Engineer: The binder covers a mostly helical surface, with adjoining loops, on the resuscitation-promoting factor core lysozyme-like domain-containing protein.

The target sequence is: MPPGWQPLGGTFACIRQMESSDNYSEPGGGAYQFLDSTWHSLGQPGTASDAPPWVQDAMAVELQQRSGWSQWTTAPLCGR

The starting antibody Fv is: VH: QVQLQQSGDDLVKPGASVKLSCKASGYTFTEYSIDWIKQRPGQGLEWIGRIYPYFGLVYYNEIFKGKATLTVDISSSTAYIQLSSLSSEDSAVYFCARMRTGSNALAYWGQGTSVTVSS VL: DIQMTQSPASLSASVGETVTITCRTSGDDGNGLAWYQQKQGKSPQLLVYNANKLADGVPSRFSGSGSVTQYTLKISSLQPEDFGNYYCQHDYKAITTFGGGTKVEIK

Analyst: The structures and the direction of every binding change are computed, with no measurement to confirm them. H: and L: mark the binder's heavy and light chains, target residues have no prefix, and numbering is sequential along each chain.

Engineer: The starting design is our baseline. L:K93 in CDR-L3 only grazes H40, S41 and G43. Does L:K93E reduce binding?

Analyst: Yes, predicted binding falls sharply. No reliable pose emerges. Charge reversal may matter, but such light contacts don't explain the loss.

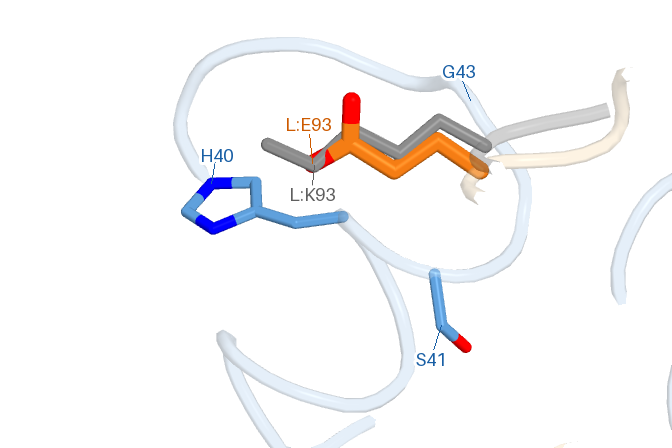
L:K93E near H40, S41 and G43, with the old side chain gray, the new one orange and target residues blue. Only one of the repeated predictions is pictured each time, with dashes for its possible hydrogen bonds; the text goes by what most predictions agree on, which may be fewer bonds.

Engineer: H:S103 in CDR-H3 hydrogen-bonds through its backbone to Q65 and R66. Would H:S103D make the antibody bind any differently?

Analyst: Yes, more weakly, by prediction. Its placement is uncertain, but aspartate may disturb the loop shape those bonds need.

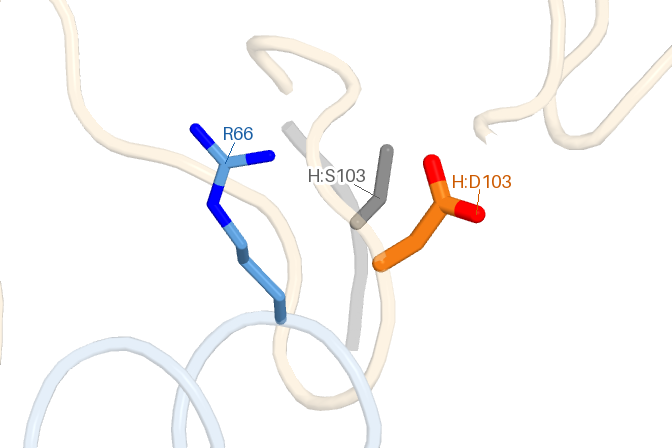
H:S103D beside target R66.

Engineer: H:Y59 in CDR-H2 rests against G43 and hydrogen-bonds to Q44 and the L42 backbone. How would H:Y59F change the interaction?

Analyst: It is expected to weaken it greatly. There is no dependable structure, but phenylalanine lacks only the hydroxyl, which suggests those hydrogen bonds matter.

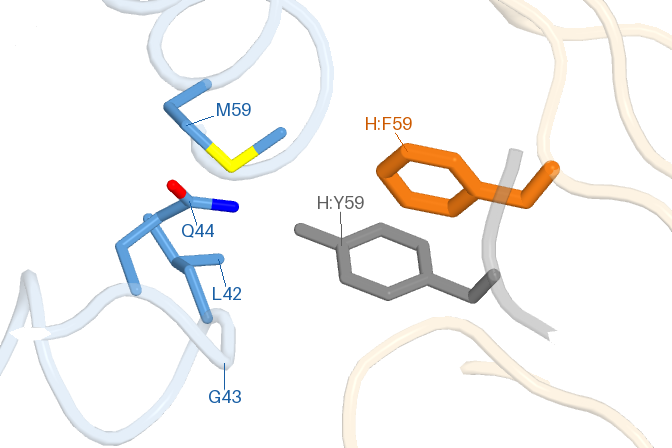
H:Y59F with target L42, G43, Q44 and M59.

Engineer: Back at the lysine skimming H40, S41 and G43, does L:K93L reduce binding?

Analyst: Yes, the predicted drop is large, and the pose is unresolved. Leucine is neutral, so an added negative charge cannot be the whole problem here.

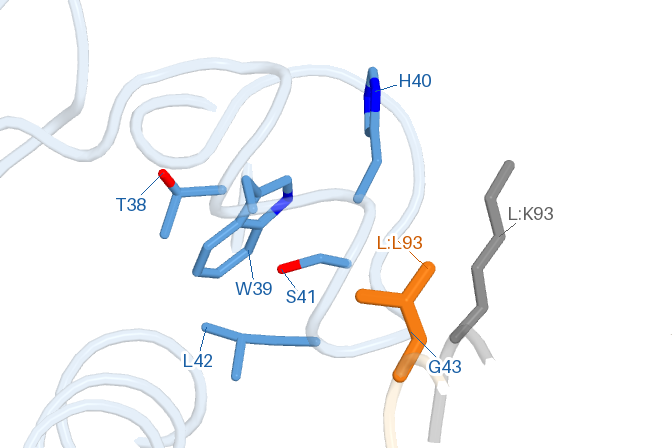
L:K93L laid onto the baseline pose, near target H40, S41 and G43.

Engineer: H:F55 in CDR-H2 nestles among W5, L8, W54, D57, A58 and V61. Would H:F55L leave binding any different?

Analyst: Yes, far weaker in the predictions. The new contacts are unclear, but leucine probably fills this largely hydrophobic pocket less well than a broad, flat ring.

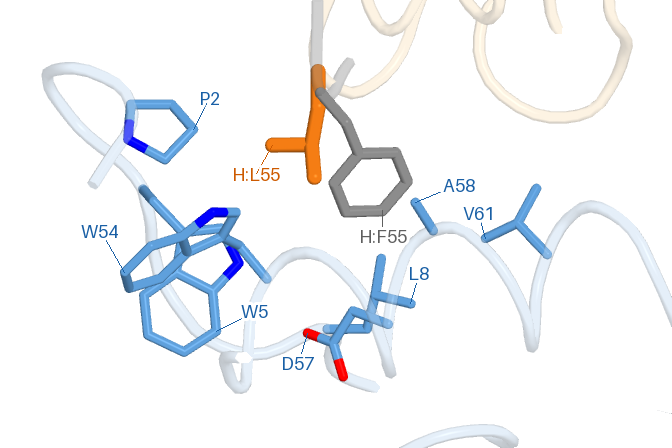
H:F55L among target W5, L8, W54 and V61.

Engineer: How would L:K93D, again at the fringe of H40, S41 and G43, change the interaction?

Analyst: It would weaken it, though the computed loss is smaller than with glutamate or leucine. No trustworthy pose explains that difference. All three remove a positive charge, which may suit this net acidic target.

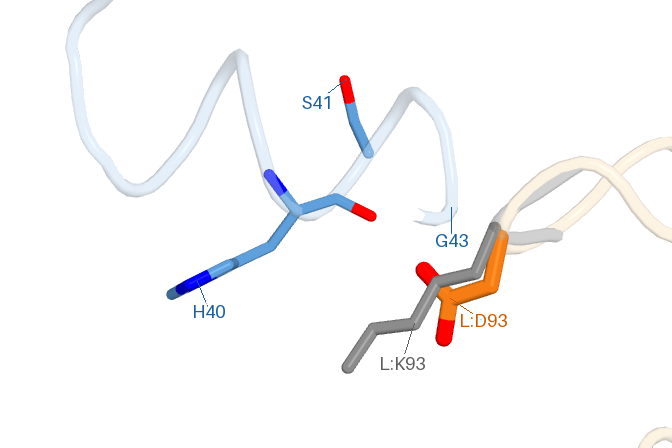
L:K93D laid onto the baseline pose, beside target H40, S41 and G43.

Engineer: Does H:F55Y, in the pocket lined by W5, L8, W54 and V61, reduce binding?

Analyst: Yes, modelled binding drops steeply, with no settled pose. Burying a hydroxyl may be costly or crowd the pocket, so an aromatic ring alone seems insufficient.

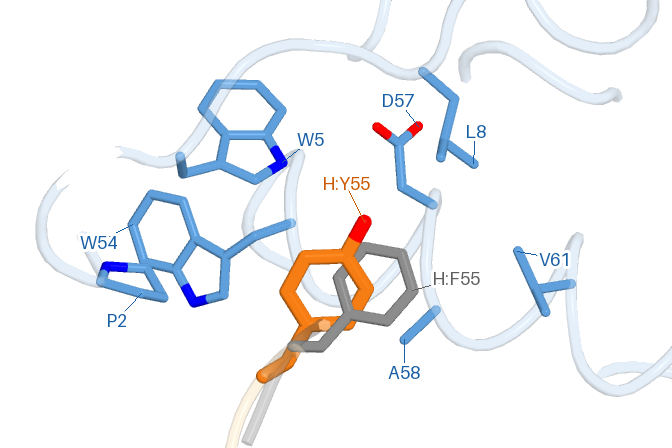
H:F55Y among target W5, L8, W54 and V61.

Engineer: H:G102 in CDR-H3 shares a backbone hydrogen bond with Q65. Would H:G102S bind any differently?

Analyst: No, essentially no differently, as predicted. The bond persists, presumably because the loop accommodates a small side chain. The baseline keeps glycine.

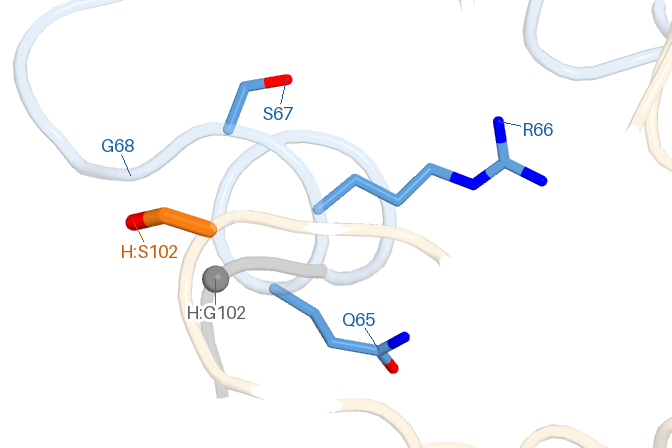
H:G102S beside target Q65, R66, S67 and G68.

Engineer: H:S33 in CDR-H1 has no consistent target contact. How would H:S33I change the interaction?

Analyst: It is predicted to weaken it severely. The geometry is uncertain, though a larger, branched, nonpolar side chain may fit poorly near E62 and Q65.

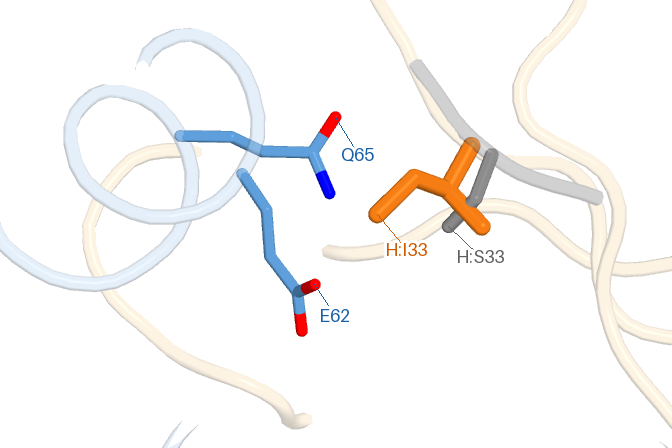
H:S33I near target E62 and Q65.

Engineer: H:M99 in CDR-H3 lies against Q65. Does H:M99F reduce binding?

Analyst: Yes, computed binding is much weaker. No reliable pose shows why; in this baseline, the ring may not reproduce the fit of flexible methionine.

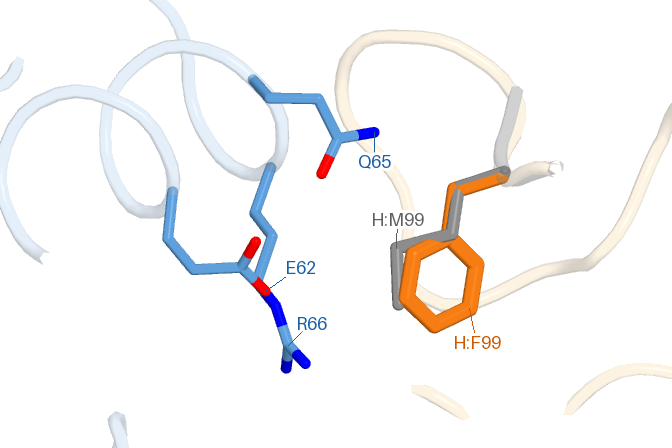
H:M99F laid onto the baseline pose, with target E62, Q65 and R66.

Engineer: H:Y52 in CDR-H2 presses against E62 and hydrogen-bonds to it. Would H:Y52I leave binding any different?

Analyst: Yes, it is predicted to be stronger, and this becomes the baseline. Isoleucine gives up the hydrogen bond and sits against A58 and E62, while H:Y59 gains contact with M59 and H:M99 with R66. The smaller side chain may let its neighbours settle against the helix.

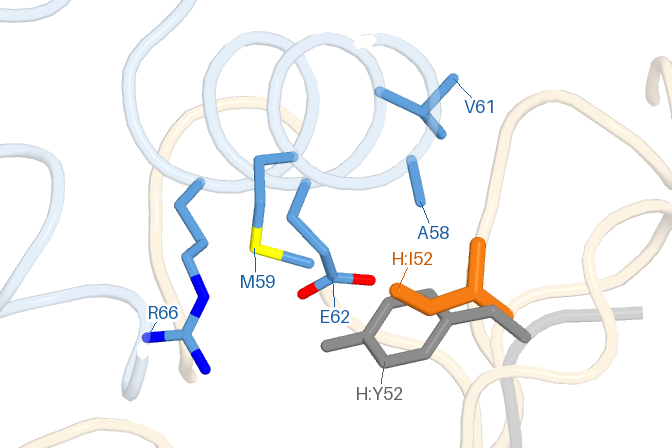
H:Y52I with target A58, M59, E62 and R66.

Engineer: H:T101 in CDR-H3 just brushes Q64 and Q65. How would H:T101S change the interaction?

Analyst: The predictions suggest it likely wouldn't. Serine still brushes Q65, so the lost methyl seems to contribute little. Threonine stays.

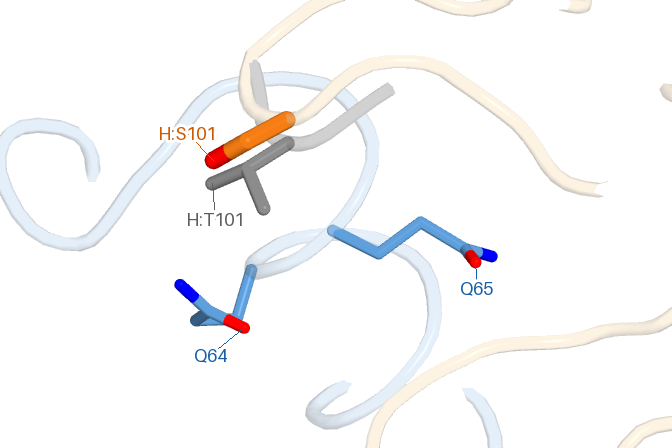
H:T101S near target Q64 and Q65.

Engineer: H:M99 now touches both Q65 and R66. Does H:M99Y reduce binding?

Analyst: No, predicted binding holds, though the baseline keeps methionine. Tyrosine retains both contacts, H:N104 gains a hydrogen bond to R66, and H:Y59 meets G43. A ring can therefore fit here. Both the hydroxyl and the baseline differ from the phenylalanine step, so either could explain the contrast.

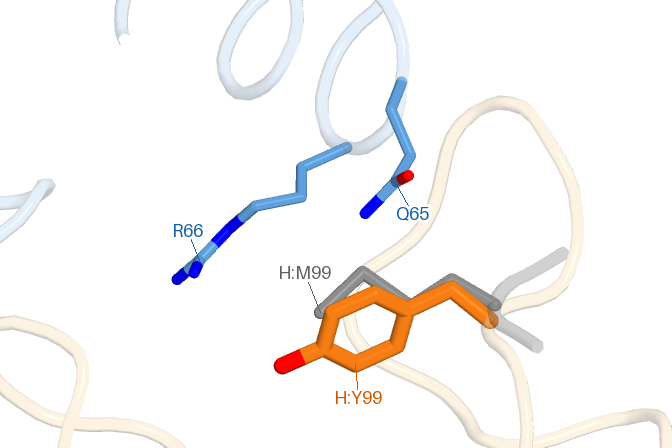
H:M99Y beside target Q65 and R66.

Engineer: H:R50 in CDR-H2 sits close to R66, another positive charge. Would H:R50Y bind any differently?

Analyst: Yes, far more weakly in the modelling, with no convincing pose. The contacts don't explain this, since removing repulsion should help. Arginine may support the surrounding loops, or tyrosine may not fit.

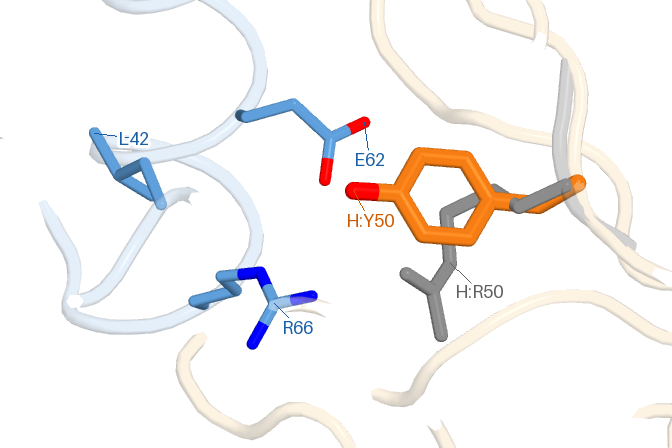
H:R50Y laid onto the baseline pose, with target L42, E62 and R66.

Engineer: In the current baseline, H:S33 hydrogen-bonds to E62 and Q65, and its backbone also bonds to Q65. How would H:S33F change the interaction?

Analyst: It is expected to weaken it drastically. The pose is uncertain, but as with isoleucine, nonpolar bulk probably suits this small polar site badly.

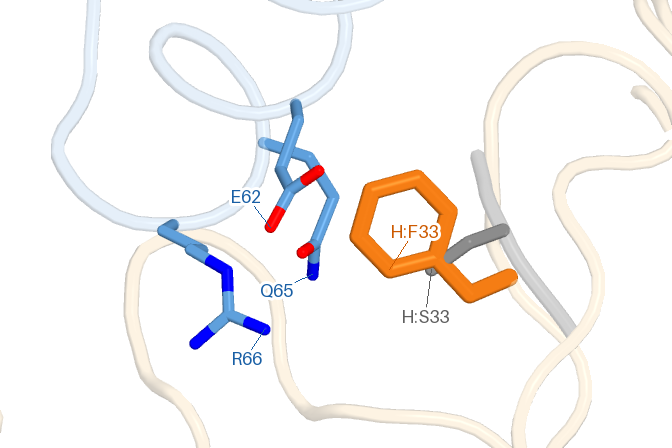
H:S33F near target E62, Q65 and R66.

Engineer: H:I52 rests on A58 and E62. Does H:I52R reduce binding?

Analyst: No, computed binding holds. Arginine lies against E62 and forms a salt bridge with it. The H:R100 and H:S103 backbones gain hydrogen bonds to Q65, L:N31 gains one to R66, and H:R50 is no longer close to R66. However, H:S33 loses its bonds to Q65, and charged groups are costly to strip of water, so the effects may cancel. Isoleucine stays.

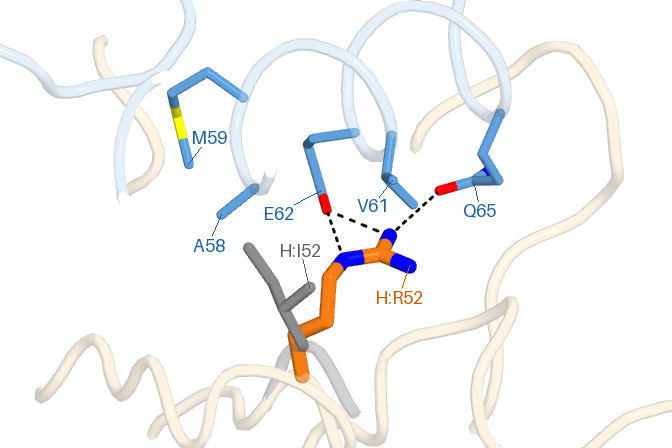
H:I52R with target A58, E62 and Q65.

Engineer: L:D91 in CDR-L3 forms a salt bridge with R66. Would L:D91E leave binding any different?

Analyst: Yes, predicted binding is far stronger, and the substitution joins the baseline. The salt bridge remains, the H:R100 and H:S103 backbones gain hydrogen bonds to Q65, and H:Y59 trades contact with M59 for G43, while H:S33 loses its bonds to Q65. Glutamate's extra methylene may let it reach R66 with better geometry.

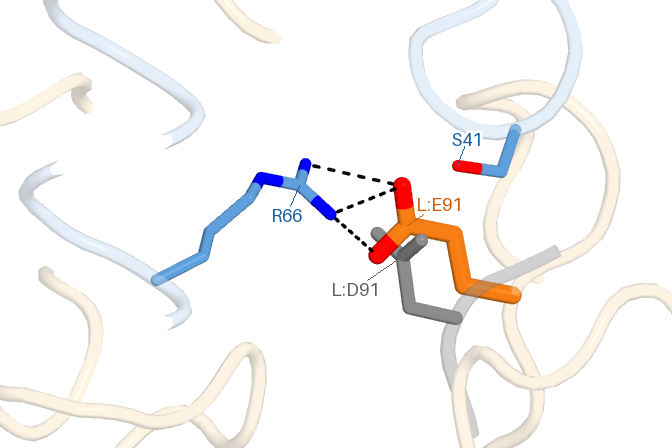
L:D91E beside target S41 and R66.

Engineer: Which design comes out best overall?

Analyst: The one carrying H:Y52I/L:D91E, which has a confidently modelled interface and is predicted to bind far better than the start.

Its sequence is: VH: QVQLQQSGDDLVKPGASVKLSCKASGYTFTEYSIDWIKQRPGQGLEWIGRIIPYFGLVYYNEIFKGKATLTVDISSSTAYIQLSSLSSEDSAVYFCARMRTGSNALAYWGQGTSVTVSS VL: DIQMTQSPASLSASVGETVTITCRTSGDDGNGLAWYQQKQGKSPQLLVYNANKLADGVPSRFSGSGSVTQYTLKISSLQPEDFGNYYCQHEYKAITTFGGGTKVEIK

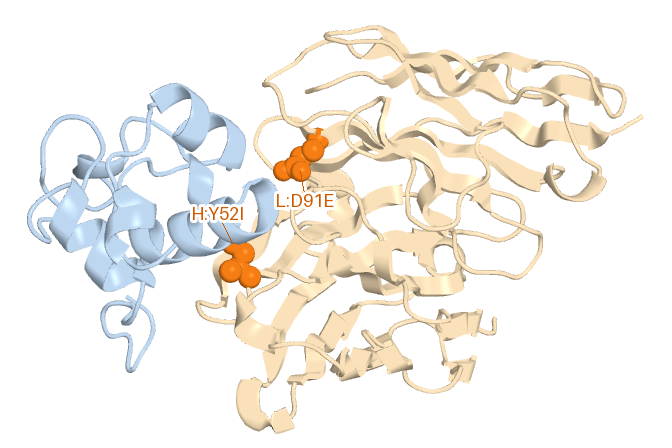
The whole final complex, with the target pale blue, the binder pale orange and the H:Y52I/L:D91E side chains as orange spheres.

Engineer: What does this target want from a binder?

Analyst: The predictions favor phenylalanine at H:55 for the hydrophobic pocket, and tyrosine at H:59 for hydrogen bonds to L42 and Q44. Opposite R66, they prefer glutamate to aspartate at L:91. Against E62, isoleucine at H:52 improves on tyrosine, and arginine does about as well as isoleucine.

They also favor a CDR-H3 backbone that hydrogen-bonds to Q65 and R66. That loop tolerates serine at H:101 or H:102, and tyrosine at H:99 alongside H:I52, whereas H:S103D and H:M99F fare poorly in the starting design.

Finally, they argue against leucine or tyrosine at H:55, losing the H:Y59 hydroxyl, and nonpolar bulk at H:33. They favor keeping H:R50 and L:K93 too: although their contacts look unhelpful or slight, every replacement tried lowers predicted binding.